Q: The target is the cytochrome b5 heme-binding domain of human neudesin: VRLFTEEELARYGGEEEDQPIYLAVKGVVFDVTSGKEFYGRGAPYNALTGKDSTRGVAKMSLDPADLTHDTTGLTAKELEALDEVF

The starting nanobody is: QVQLQESGGGLVQAGGSLRLSCAASGRPIINYNVGWYRQAPGKEREFVATIMLFDVTKYADSVKGRFTISRDNAKNTVYLQMNSLKPEDTAVYYCAAAPWLRGIGPPDREEDYDYWGQGTQVTVSS

Co-folded model of the target and the binder:
Amino acid sequence: VRLFTEEELARYGGEEEDQPIYLAVKGVVFDVTSGKEFYGRGAPYNALTGKDSTRGVAKMSLDPADLTHDTTGLTAKELEALDEVF
Amino acid sequence: QVQLQESGGGLVQAGGSLRLSCAASGRPIINYNVGWYRQAPGKEREFVATIMLFDVTKYADSVKGRFTISRDNAKNTVYLQMNSLKPEDTAVYYCAAAPWLRGIGPPDREEDYDYWGQGTQVTVSS
């Protein structure tokens, strides 16, 4: 398992043509390069990439305030939704 | 657990229109990617259209410009409006649902769809 700092992970947000696209959930980094249509530059879910987006995935939200790993205040339903993704 | 029921199939002349419905129960459909797939006799099941969170849509090339997928959250239902129908559109049409971002990958992969309806027959005569 390769460990990424926030700075390292941020390089993989779909802005660089020759780089893979990464997204982290619950501290686990996922390679979403095959989904470039959805995660690449200018694509609908790009905001989730290059960071740990646990909160946004749990809340089904692309709000800038939710693009973080912070799970403070998540409801039981939001945590359940997060588990369904895995 | 979400349960899906298709309706709206039938016999129609080439050039005609049909609207298919995929009614969901058990869970709010807004939490799911919902897709339509079809299977003609002797052929593999093929992708038709999907609607994903934030109304992101994708269509098979063979149906672009003719089919429109939409969602009515109040009725917990996804629709497939099929216009300019051709005999090659004849198939059993299935709706299917997957949790948003299942497996954290492309949201339109058929293998990620866990929930399937029983199908509705569409027959387009020439």

A: All structures and binding outcomes here are computed predictions, not laboratory measurements.

Q: With each chain numbered sequentially, what does N31L do to the binder?

A: It is predicted to be harmful, so the starting design remains the running best. In CDR1, leucine keeps asparagine's contact with target M60 and adds A81. However, the binder shifts and its W100 leaves target M60, which may outweigh the added packing.

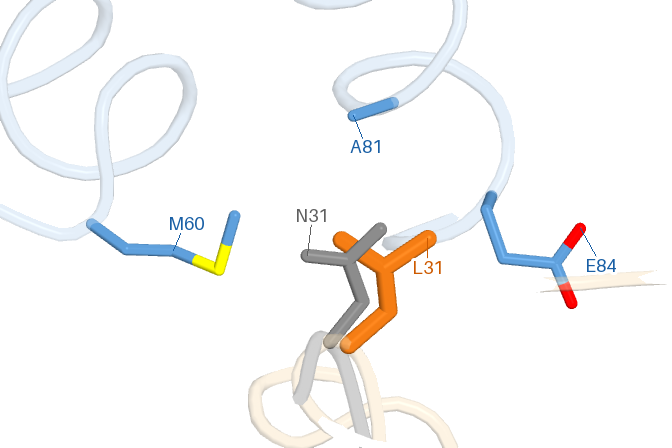
N31L near target M60, A81 and E84, with the old binder overlaid on the new pose (old side chain gray, new orange, target blue). Each close-up shows one of several predicted models, with close polar atoms joined by dashes; the text goes by what most predictions agree on, which may be fewer bonds.

Q: What about R102K/P106H in CDR3?

A: The pair is expected to enhance affinity greatly and becomes the running best. Proline rests against target S34 and G35, whereas histidine, with its polar ring, hydrogen-bonds to S34 as the binder repositions. Either residue at 102 only grazes the target. This trial alone cannot divide the credit.

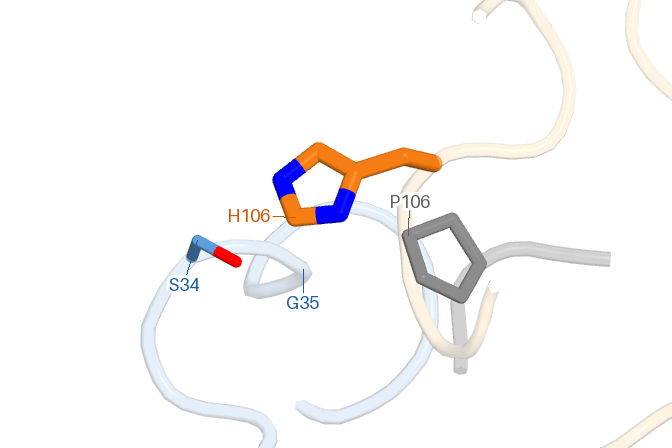
P106H beside target S34 and G35.

Q: And adding P99N/L101M?

A: These CDR3 changes are predicted to destabilize the complex and are dropped. Position 99 trades packing against target V85 and F86 for hydrogen bonds to the backbone of E84 and V85. Methionine loses leucine's contact with target V25 and its backbone hydrogen bond with V85. The new bonds apparently fail to compensate.

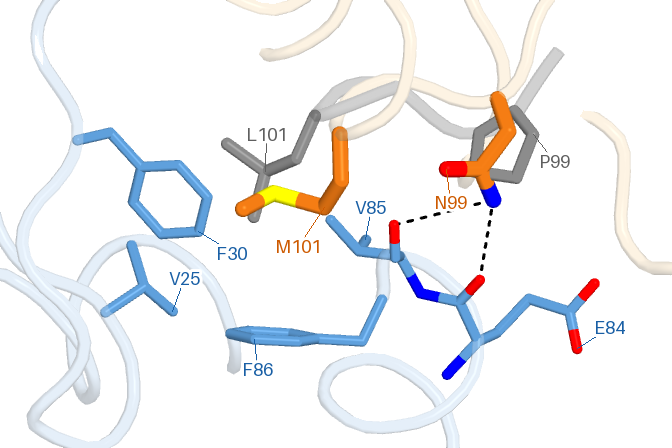
P99N/L101M with target V25, F30, E84, V85 and F86.

Q: How does I30S/M52R/G105T fare?

A: It is expected to reduce affinity, so the running best stands. Serine gives up target M60, while threonine reaches target F30. In CDR2, arginine keeps target F38 and hydrogen-bonds to Y45. The pose moves, and binder R27 loses its salt bridge to target E84, possibly part of the cost.

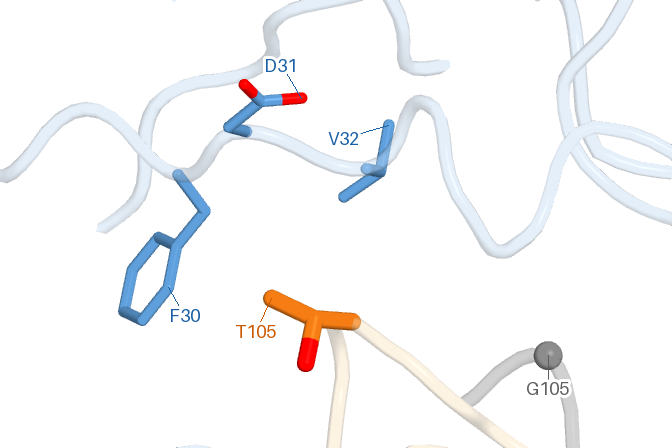
G105T near target F30, D31 and V32, with the old binder overlaid on the new pose.

Q: What happens with N31W/P99A?

A: The pair is predicted to be harmless but brings no gain and is not kept. Tryptophan adds target V57, A58 and M60 while losing A81. Alanine, nonpolar like proline, preserves the packing against target V85 and F86.

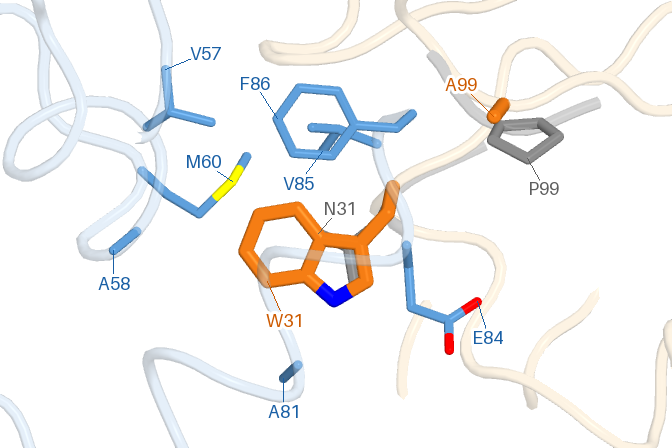
N31W/P99A among target V57, A58, M60, A81, E84, V85 and F86.

Q: And N31M alone?

A: Predicted affinity is about the same, so asparagine stays. Methionine extends to target V57 and M60, but CDR3 loses some contacts, including a backbone hydrogen bond between binder W100 and target V85. These effects may cancel.

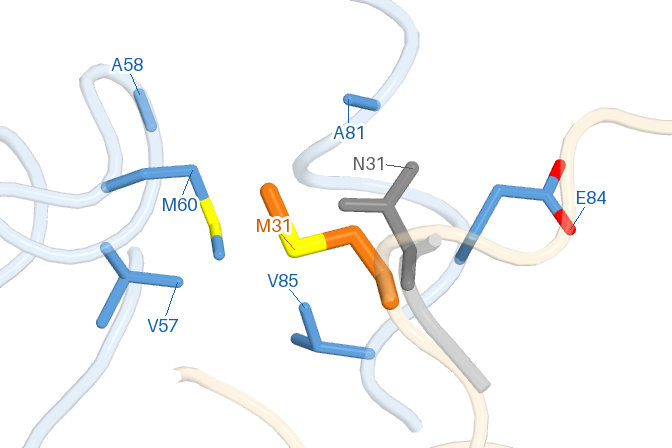
N31M among target V57, A58, M60, A81, E84 and V85.

Q: What does H106G do?

A: It is predicted to destabilize the complex, and histidine is retained. Glycine loses the hydrogen bond to target S34 and makes no lasting contact. This suggests that histidine contributes something beyond simply displacing proline.

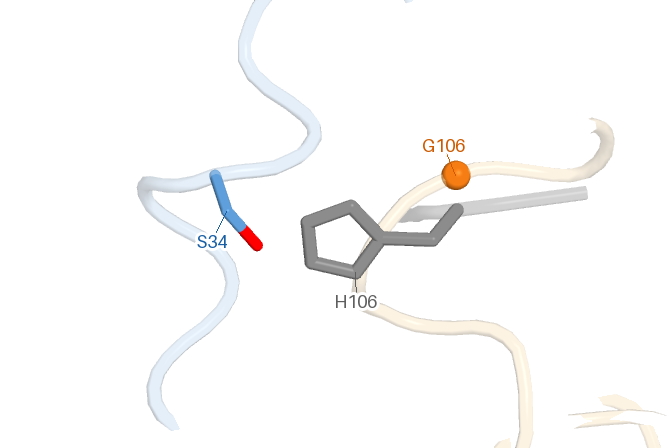
H106G beside target S34.

Q: What about the reversal K102R?

A: Expected affinity hardly moves, and lysine stays. Both side chains merely brush target V85. Since this variant differs from the start only by P106H, that change appears to account for the earlier large gain.

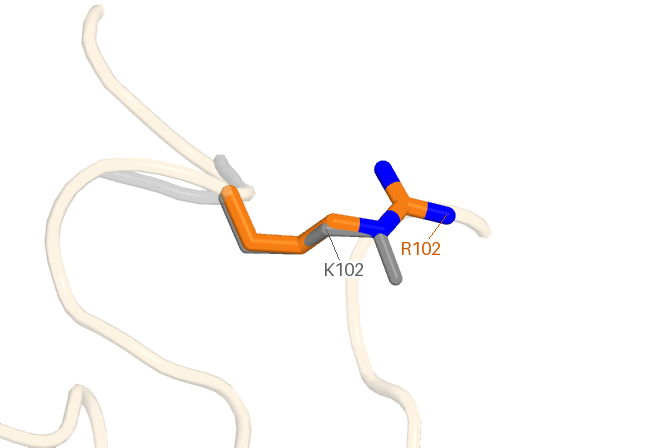
K102R, with no target residue close enough to draw.

Q: How about I104F/P107Y in CDR3?

A: This is predicted to be very harmful and is discarded. Isoleucine touches target L23, F30, V32 and Y39, while phenylalanine keeps only F30 and V32. Tyrosine, like proline, lies against target F38. A rigid ring at 104 may fit the hydrophobic patch poorly, though either change could be responsible.

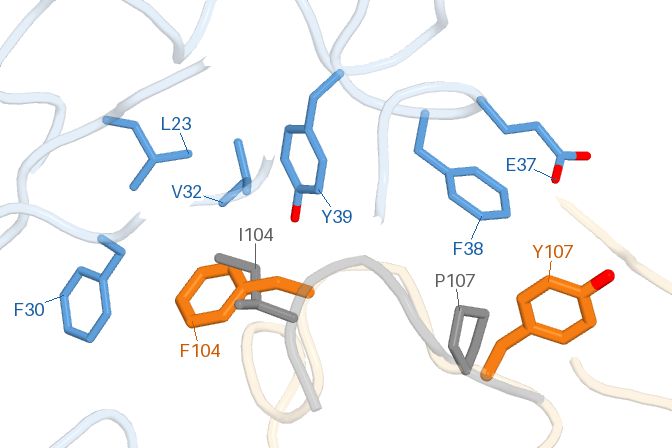
I104F/P107Y with target L23, F30, V32, E37, F38 and Y39.

Q: And N31Y/M52F?

A: Reduced affinity is expected, so neither is kept. Tyrosine adds target M60, and phenylalanine takes methionine's place against target F38. Binder V56 and K58 both lose F38, so the stiffer side chain at 52 may disturb its neighbors, although its effect is not isolated.

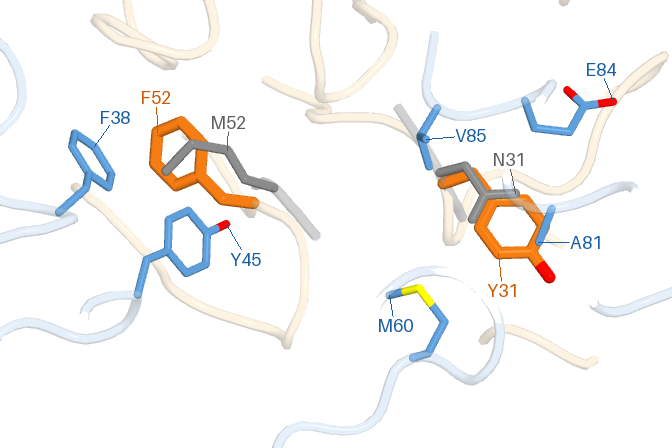
N31Y/M52F with target F38, Y45, M60, A81, E84 and V85.

Q: What comes of R27N/F54I/W100N?

A: It is predicted to destabilize the complex severely, leaving the running best unchanged. Position 27 loses its salt bridge to target E84, and 54 keeps only target L62. Tryptophan spans target Y39, Y45, L48, V57 and V85 and hydrogen-bonds to Y45, whereas the much smaller asparagine touches just M60 in a shifted pose. All three losses plausibly matter.

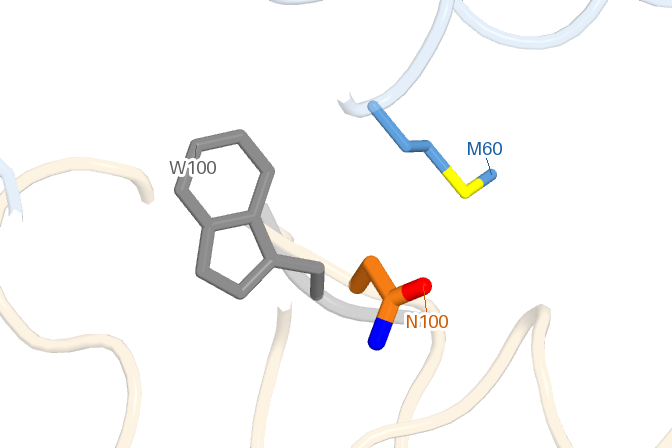
W100N near target M60, with the old binder overlaid on the new pose.

Q: What about I30S/G105T/D112V?

A: Together they are predicted to be helpful and give a new running best. Where glycine only skims the surface, threonine settles against target V32 and G35. Serine largely lets go of target M60, and position 112 has no steady contact before or after. The earlier trial with I30S/G105T included M52R, which casts suspicion on that arginine, although D112V also differs.

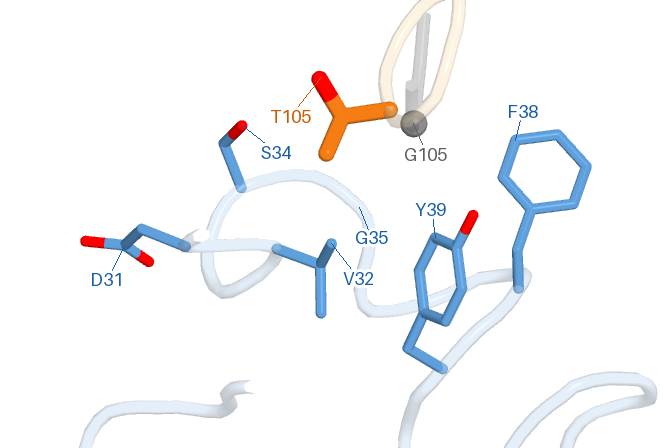
G105T among target D31, V32, S34, G35, F38 and Y39.

Q: How does S30I/V56G/I104P compare?

A: It is expected to reduce affinity sharply and is set aside. Isoleucine regains target M60, but glycine in CDR2 gives up valine's packing against target F38, P44 and Y45. Proline loses target F30 and V32 and the backbone hydrogen bond to Y39. Stripping two hydrophobic contact points probably explains the drop.

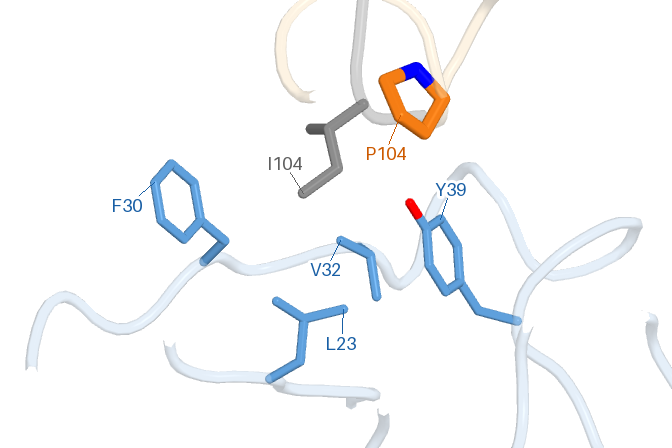
I104P with target L23, F30, V32 and Y39.

Q: And A98G?

A: It is predicted to stabilize the complex and joins the running best. Neither residue at this CDR3 position steadily touches the target, and binder K58 merely loses its packing against target E37. The contacts do not explain the gain.

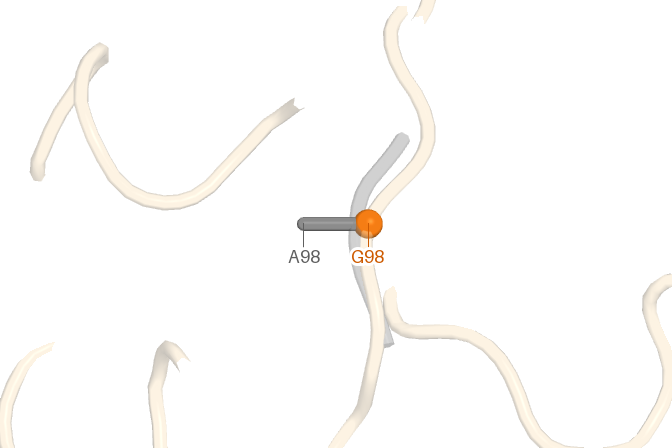
A98G, with no target residue close enough to draw.

Q: What does N31I/F54L do?

A: It is expected to enhance affinity slightly, and both changes are carried forward. Isoleucine trades a hydrogen bond to the backbone of target A81 for nonpolar contact with V57. Leucine retains target Y45, M60 and L62 but loses L48 and S61. Binder L53 gains packing against target Y45, and binder W100 against target Y39, perhaps reflecting a snugger fit.

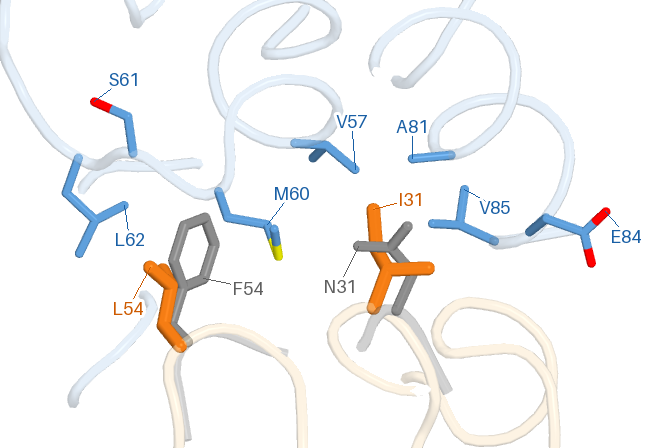
N31I/F54L among target V57, M60, S61, L62, A81, E84 and V85.

Q: What about reverting with I31N?

A: The change is predicted to be neutral, so isoleucine stays. Asparagine recovers the bond to target A81 and loses V57, seemingly an even trade. This points to F54L as the likelier source of the preceding slight gain.

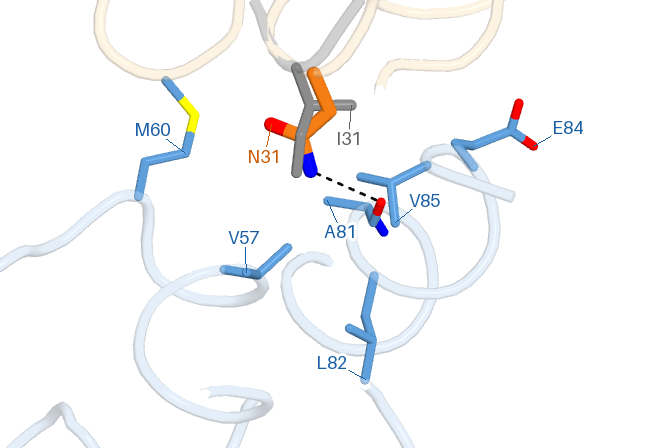
I31N among target V57, M60, A81, L82, E84 and V85.

Q: Which design is best overall?

A: The one carrying I30S/N31I/F54L/A98G/R102K/G105T/P106H/D112V, which has a confidently modelled interface and is predicted to bind far better than the start: QVQLQESGGGLVQAGGSLRLSCAASGRPISIYNVGWYRQAPGKEREFVATIMLLDVTKYADSVKGRFTISRDNAKNTVYLQMNSLKPEDTAVYYCAAGPWLKGITHPDREEVYDYWGQGTQVTVSS

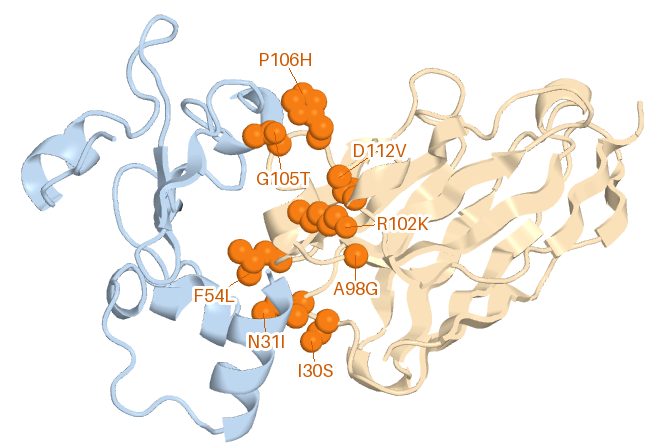
The whole final complex, with the target pale blue, the binder pale orange and side chains that differ from the start as orange spheres.

Q: What does this target want from a binder?

A: The predictions favor a hydrophobic core in CDR3. Binder W100 provides a large ring against target Y39, Y45 and L48. Binder L101 and I104 supply branched aliphatic side chains around target F30, along with backbone hydrogen bonds, and a small nonpolar residue suits binder position 99. Histidine is favored at binder 106, although its bond to target S34 is not a steady feature of the final complex. So are glycine at 98 and, less certainly, threonine at 105.

In CDR2, the models favor nonpolar M52, L53, L54 and V56 over the surface formed by target F38, Y45 and M60. Positive binder residues R27 and K58 pair with target E84 and E37, respectively. Binder position 102 accepts lysine or arginine, and 31 tolerates varied side chains, though leucine there is predicted to harm the starting design.

The predictions argue against glycine at binder 106. They also caution against shrinking 56 or 100, placing arginine or phenylalanine at 52, placing phenylalanine or proline at 104, and introducing P99N/L101M or P107Y, though these warnings all come from combined changes.